# Fitting a minibinder to a Flavobacterium lipocalin-like protein

The target is a lipocalin-like protein from Flavobacterium. Its binding site combines strands bearing hydrophobic and charged side chains with a greasy segment near the N-terminus. The binder, 74 residues long, meets it with two helices joined by a loop.

Target sequence: MKKLRFLTFIVLLFASCNSNENPPIAEPLTFEPSLLLKTWTYDTVLLQGNLYLYDHNPDCFKDYFTYRNNEGQMYQYDEIYFTNTYCSGNQSILTWEPAGDHINFYFGTVIVDEYKVISLTEKLFTFAIDRDIDNDGKKEHLIITAIPYDIFNSSKIKDKKNQKLKTFPVKLNF

Starting binder: MSSKSSEEIIEEIEELFEEFIRELKVLYNSFPNALSKSESQNNEKKFEKLVEEFIKVLRKIIEEFKENLIEILE

Modelled complex:
């Protein structure tokens, strides 16, 4: 049985570029990329000093994402969103690359997104993005915090704290 | 003669087809997501490049399906 999805997103140029020993020294990363290699869920969104809960579909599982870099699966990034009443996850795949204080995301060879890493620990991933969230032509600066997520224990409601913070009024996963 | 039963071959083809559909669904979601994430960069040249990448990935998915189907039938 051959079910190798990540082969369809292989960026062919990366494989040939990895053959050199002693390449030019790149600028050091400001974070440890191996800490990314897990499944995360979104927790909070900070906009202009106001802290919100991420808008998960309350009837389904939390939206989650996974960074991979194992065996020939080269920098695969999975996003799973629950936006419908059937609770079927919408899976999207990109590739990712750490660079300085950023994570770059690609569709094939085309860069499509950048996260600025603010903090990365075993238990917390905080990053910044700029988005035009209200279609007014101006980008808002968002600071997003994610936490580790065990999808197999997702039926547990972590808490009842949804009433303490407002939910972010714009859905960020499209 | 063949050591596989017709039922075994049909089951393998059905599993392959389900995987093919699953990969197409992922591509169907990934491309609009990529367009949305890159929205701030105007859709001129980047849109054309993203369409080119979409076609490449689609061709790869189809080629893998064909290769696996041939392997099942051999």
């Amino acid at each position: 049985m051959k079910k190798l999805r990540f082969l369809t997103f292989i960026v062919l140029l990366f494989a040939s570029c990895n053959s050199n020993e002693n390449p030019p020294i790149a600028e050091p990363l400001t974070f440890e990329p191996s800490l990314l290699l897990k499944t995360w869920t979104y927790d909070t969104v900070l906009l202009q000093g106001n802290l919100y809960l991420y808008d998960h579909n309350p009837d389904c599982f939390k939206d989650y994402f996974t960074y991979r870099n194992n065996e020939g699966q080269m920098y695969q990034y999975d996003e799973i969103y629950f936006t419908n009443t059937y609770c079927s996850g919408n899976q999207s795949i990109l590739t990712w690359e750490p660079a300085g204080d950023h994570i770059n995301f690609y569709f094939g060879t085309v860069i499509v997104d950048e996260y600025k890493v603010i903090s990365l620990t075993e238990k917390l991933f905080t990053f910044a993005i700029d988005r035009d969230i209200d279609n007014d032509g101006k980008k808002e600066h968002l600071i997003i915090t994610a936490i580790p997520y065990d999808i197999f224990n997702s039926s547990k409601i972590k808490d009842k704290k949804n009433q303490k913070l407002k939910t972010f009024p714009v859905k960020l996963n499209f | 003669m063949s050591s596989k039963s017709s039922e075994e071959i049909i089951e393998e083809i059905e599993e392959l087809f389900e995987e093919f559909i699953r990969e197409l669904k992922v591509l169907y979601n990934s491309f609009p997501n990529a367009l949305s994430k890159s929205e701030s960069q105007n859709n001129e040249k980047k849109f054309e490049k993203l369409v080119e990448e979409f076609i490449k990935v689609l061709r790869k998915i189809i080629e893998e399906f064909k290769e696996n189907l041939i392997e099942i039938l051999e």

All structures and binding effects here are computed, so they are informed guesses rather than measurements. Each mutant is built from and compared with the current lead, the best design so far.

## The two helices

Is binding gained or reduced with E53D, V57I and N68E?

Prediction: Gained. On helix 2, the shorter Asp53 keeps a hydrogen bond to target Thr109 and adds one to its backbone. Position 57 trades target Phe9 for Phe107, and Glu68 forms a new salt bridge with target Arg5. The pose also shifts, so no single substitution earns the credit. All three enter the current lead.

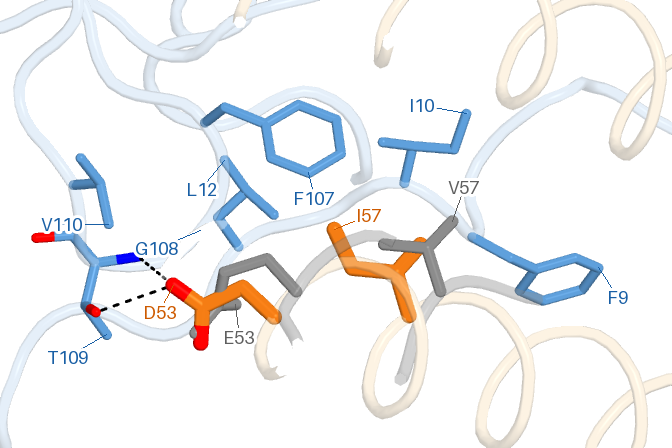
E53D and V57I with target Phe9, Phe107 and Thr109; old side chains are gray, new ones orange and target residues blue. Dashes in these pictures mark polar contacts in a single prediction; the text follows the consensus of the predictions, so the two can differ.

Tighter or looser binding after E15H, E19Q and R22Y?

Prediction: Looser. On helix 1, His15 grazes target Lys2, Gln19 hydrogen-bonds to the backbone of target Arg5, and Tyr22 reaches target Phe6 and Gln91. However, binder Val26 loses its packing against that glutamine, which may outweigh the gains.

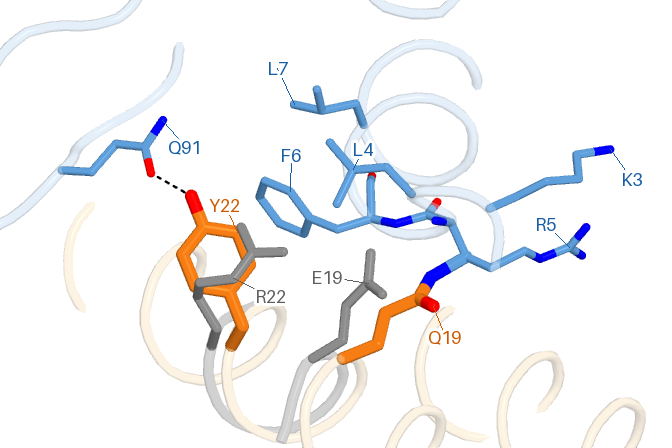
E19Q and R22Y with target Arg5, Phe6 and Gln91.

Do N33K, E39H and K60V make this binder stickier?

Prediction: No, less sticky. Asn33 hydrogen-bonds to target Glu79 and Ser92. Lys33 instead forms a salt bridge with that glutamate while binder Lys37 loses its own, suggesting competition. His39 gives up the salt bridge to target Lys139, Ser38 loses its backbone bond to target Val112, and position 60 stays peripheral.

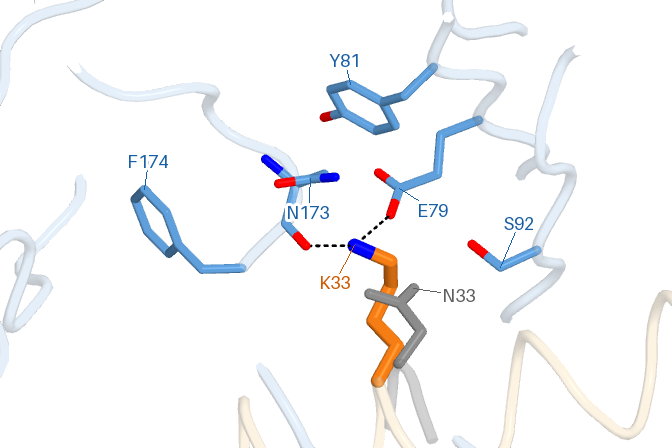
N33K with target Glu79 and Ser92.

What do S30Y, I57F and K60G do to binding?

Prediction: They impair it severely, leaving no reliable pose. In the current lead, Ser30 hydrogen-bonds to the backbone of target Ile93, and both Ser30 and Ile57 sit against target Phe107. Two aromatic rings may overcrowd this patch, and Gly60 may destabilize helix 2.

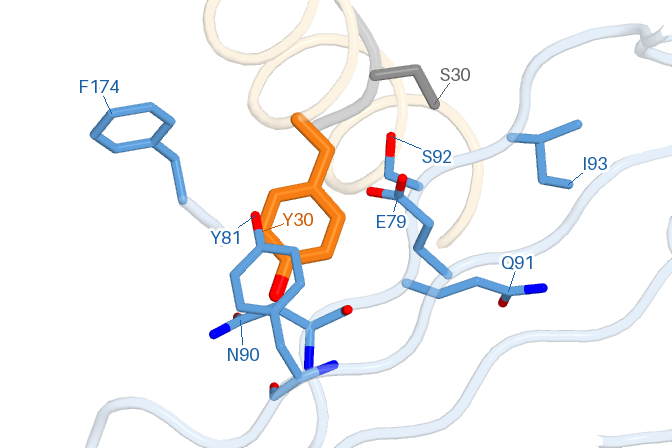
S30Y laid onto the current lead's pose, with target Gln91, Ser92 and Ile93.

Is binding gained or reduced with E39L, I57V and E68D?

Prediction: Greatly reduced. The salt bridges to target Lys139 and Arg5 both disappear: Leu39 has no charge, and Asp68 may be too short. The smaller Val57 also loses contact with target Phe107.

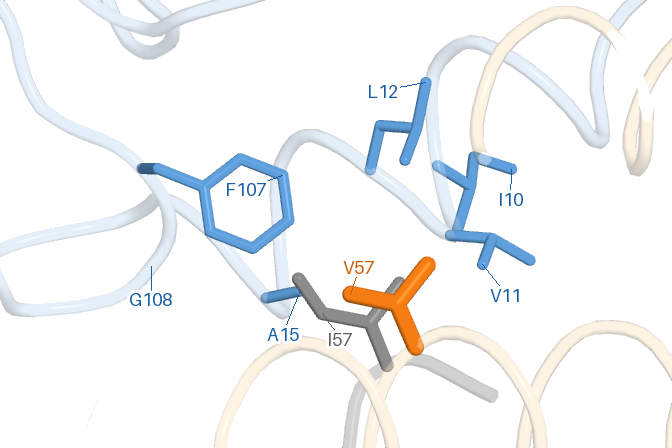
I57V with target Val11 and Phe107.

## The target's N-terminal segment and hydrophobic strand face

Tighter or looser binding after E11L, E23W and F54Y?

Prediction: Much looser. On helix 1, Glu23 rests against target Leu7 and Phe9, whereas Trp23 spreads across target Leu7, Ile10, Val11 and Ile93. Tyr54 still meets target Phe107, and Leu11 stays off the interface. These contacts do not explain the drop.

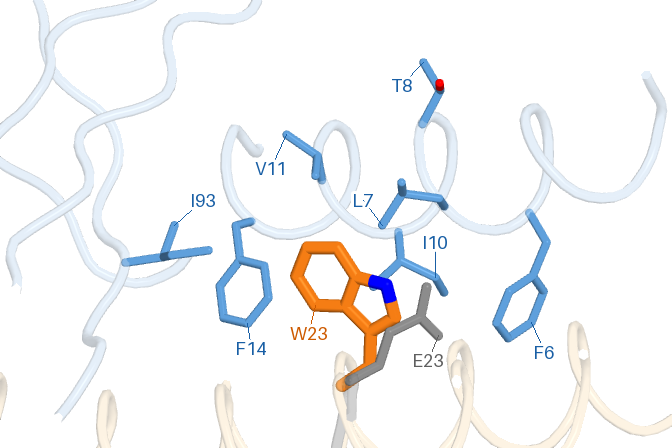
E23W with target Leu7, Ile10, Val11 and Ile93.

Do E23M and K37R make the binder stickier?

Prediction: No, far less sticky. Met23 removes a charge beside the target's N-terminal segment, while Arg37 retains the charge that lysine offers target Glu79 and Asp113. The modelled complex is too uncertain to reveal a cause.

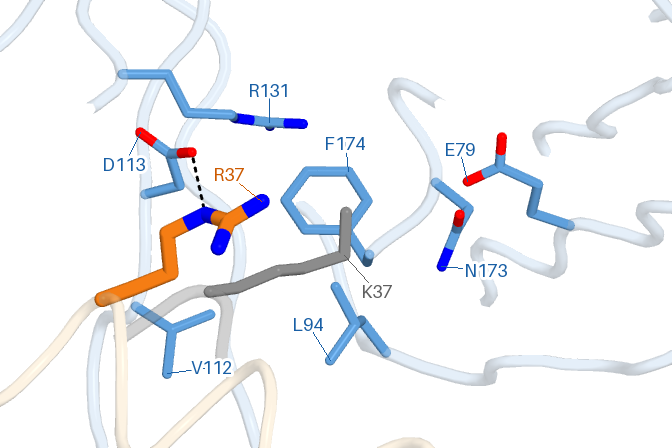
K37R with target Glu79, Leu94 and Asp113.

How do E15P, E23Y and L50F affect binding?

Prediction: They weaken it sharply, and the binder cannot be placed with confidence. Proline may disrupt helix 1. The new rings may also fit poorly where Glu23 meets target Leu7 and Phe9, and where Leu50 meets target Phe107 and Val110.

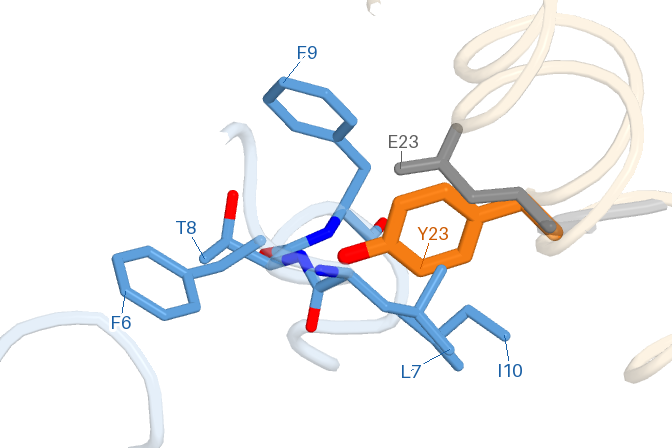
E23Y laid onto the current lead's pose, with target Leu7 and Phe9.

Is binding gained or reduced with E23M and S40G?

Prediction: Reduced. Position 23 exchanges target Leu7 and Phe9 for Phe6 and Ile10. Loop position 40 makes no lasting contact either way, but neighboring Glu39 loses its salt bridge to target Lys139, a possible cost.

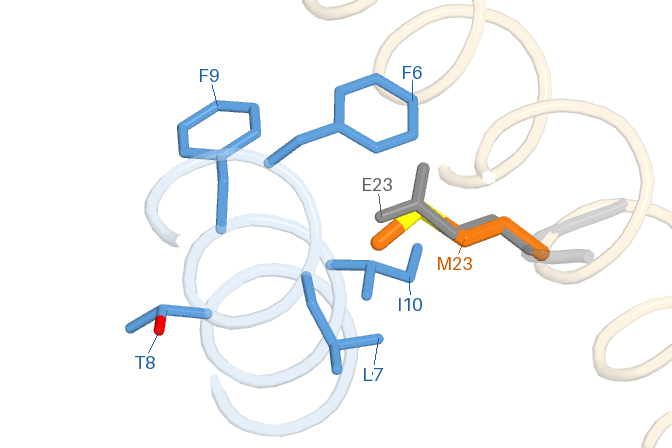
E23M with target Phe6, Leu7, Phe9 and Ile10.

Tighter or looser binding after E11D, E19K and L50F?

Prediction: Much looser. Phe50 adds target Val112 to its partners, Lys19 bonds to the backbone of target Arg5, and Asp11 stays clear. Elsewhere, Asn33 loses its hydrogen bond to target Glu79, Lys37 its packing against target Asp113, and Glu68 its salt bridge. Added bulk or the reversed charge may unsettle these contacts.

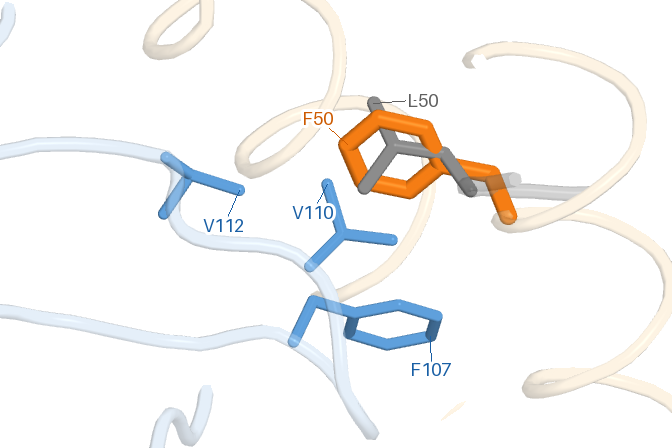
L50F with target Phe107, Val110 and Val112.

Do R22F, K46R and K60M make the binder stickier?

Prediction: No, far less sticky. Phe22 finds target Lys2, but Arg46 loses lysine's packing against target Val110, and Met60 has no stable partner. Ser38's backbone bond and Glu39's salt bridge also vanish, suggesting that the region around the binder's loop sits less well.

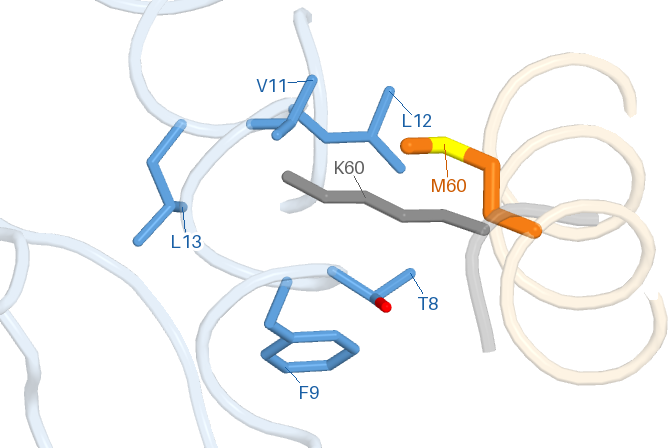
K60M with target Phe9 and Leu13.

What do E23R and F31A do to binding?

Prediction: They impair it heavily, and no dependable pose emerges. Ala31 removes a ring that rests on target Phe107, while Arg23 reverses a charge near the target's basic N-terminus. Either could be responsible.

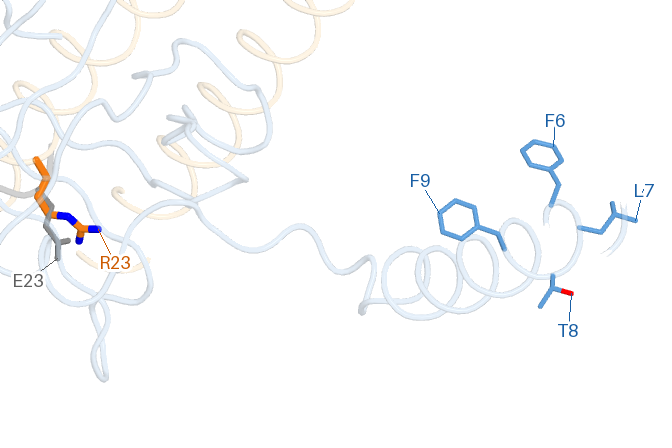
E23R with target Leu7 and Phe9.

## Around the binder's loop

Is binding gained or reduced with E15Y, E39Q and E68W?

Prediction: Reduced. Neutral Gln39 only brushes target Lys139 and Arg131, Trp68 leaves target Arg5 for Lys3, and Tyr15 finds no partner. Losing both salt bridges is the likely cost.

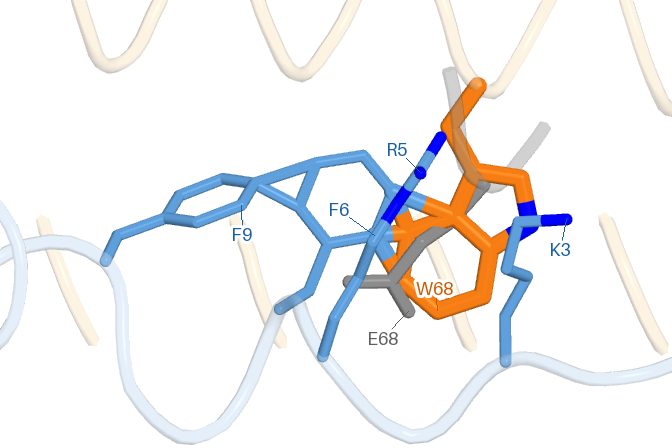
E68W with target Lys3 and Arg5.

Tighter or looser binding after E23M, K37R and E39I?

Prediction: Neither, really. Arg37 keeps the salt bridges to target Glu79 and Asp113, adds packing against target Val112 and Phe174, and hydrogen-bonds to target Tyr115. Losses may offset this, since Met23 only skims target Phe9 and Ile39 cannot form a salt bridge. Why adding E39I so improves on E23M and K37R alone is unclear. The current lead stays.

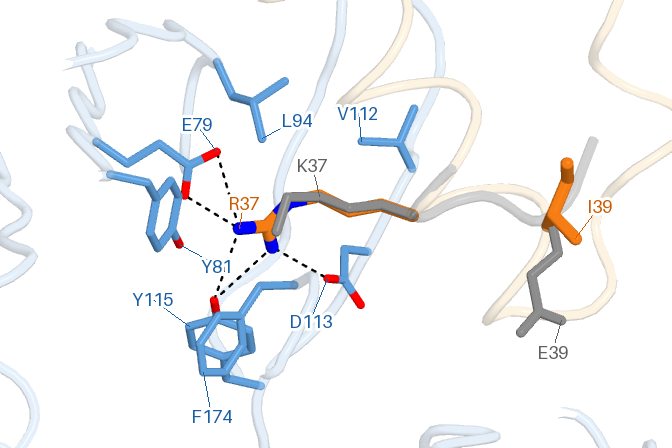
K37R and E39I with target Glu79, Asp113 and Tyr115.

Do K37R and S40G make the binder stickier?

Prediction: Yes, stickier. Arg37 again keeps lysine's salt bridges while reaching target Val112, Tyr115 and Phe174, plausibly because its broad, flat tip can both pack and donate hydrogen bonds. Gly40 stays off the target, and Lys46 loses its bond to the backbone of target Ile111. Neither substitution is tested alone, and both enter the current lead.

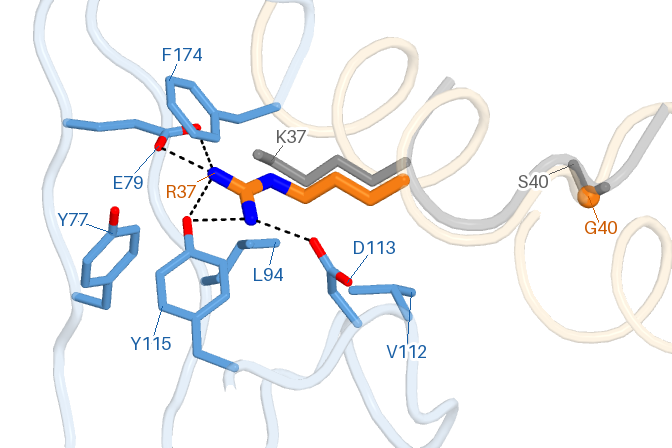
K37R and S40G with target Glu79, Asp113, Tyr115 and Phe174.

## Packing along the helices

How do E11D, I61L and E64D affect binding?

Prediction: They leave it about unchanged. Ile61 and Glu64 both lie against target Phe9, whereas Leu61 meets target Phe6 and Asp64 grazes target Arg5. Asp11 remains uninvolved. Glu23 gains a bond to the backbone of target Phe6 as Asn33 loses packing against target Ser92, perhaps an even trade. None is kept.

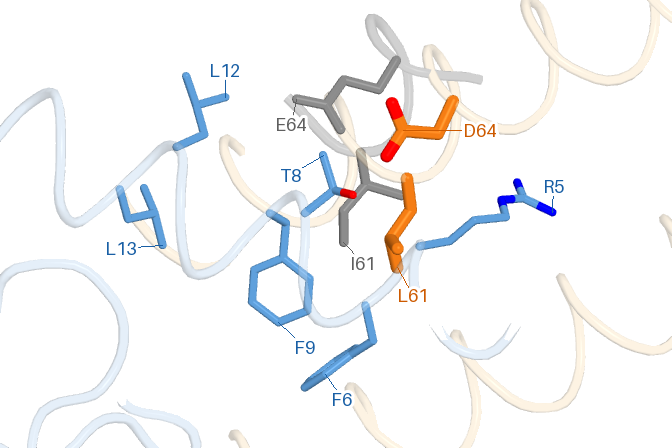
I61L and E64D with target Arg5, Phe6 and Phe9.

Is binding gained or reduced with V26I, N42H and K46L?

Prediction: Neither; it is essentially unchanged. Ile26 covers target Gln91 and Ile93 as valine does, loop position 42 remains out of contact, and Leu46 touches target Val110 more lightly than lysine. The current lead stands.

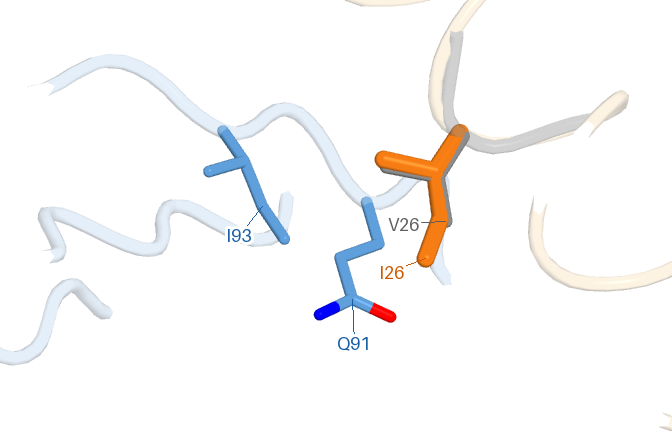
V26I with target Gln91 and Ile93.

## What this target wants

The best design overall carries K37R, S40G, E53D, V57I and N68E. It has a confidently modelled interface and is predicted to bind better than the start.

Final binder: MSSKSSEEIIEEIEELFEEFIRELKVLYNSFPNALSRSEGQNNEKKFEKLVEDFIKILRKIIEEFKEELIEILE

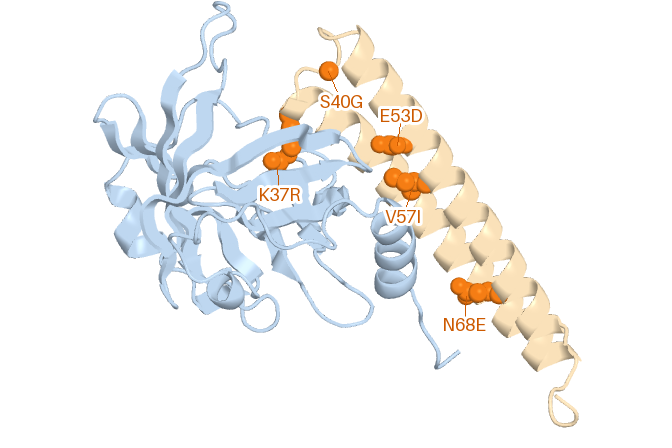
The final complex, with the target pale blue, the binder pale orange and side chains that differ from the start as orange spheres.

The predictions favor a hydrophobic cradle for target Phe107, built from binder Leu27, Phe31, Ala34, Leu50, Phe54 and Ile57. Around it, they favor compact hydrogen-bonding residues: Ser30 and Asn33 along the target's strands, Ser38 pairing backbones with target Val112, and Asp53 at target Thr109.

The preferred charges are arginine at binder position 37, facing target Glu79 and Asp113, and glutamates at 39 and 68, facing target Lys139 and Arg5 respectively.

The predictions discourage enlarging binder positions 30, 50 or 54, trimming Phe31, putting lysine at 33 or placing proline in helix 1. No mutant that replaces Glu23 improves on its lead. Because substitutions always come in groups, these cautions are inferences, but a theme recurs: new contacts seldom improve predicted binding when established salt bridges are lost.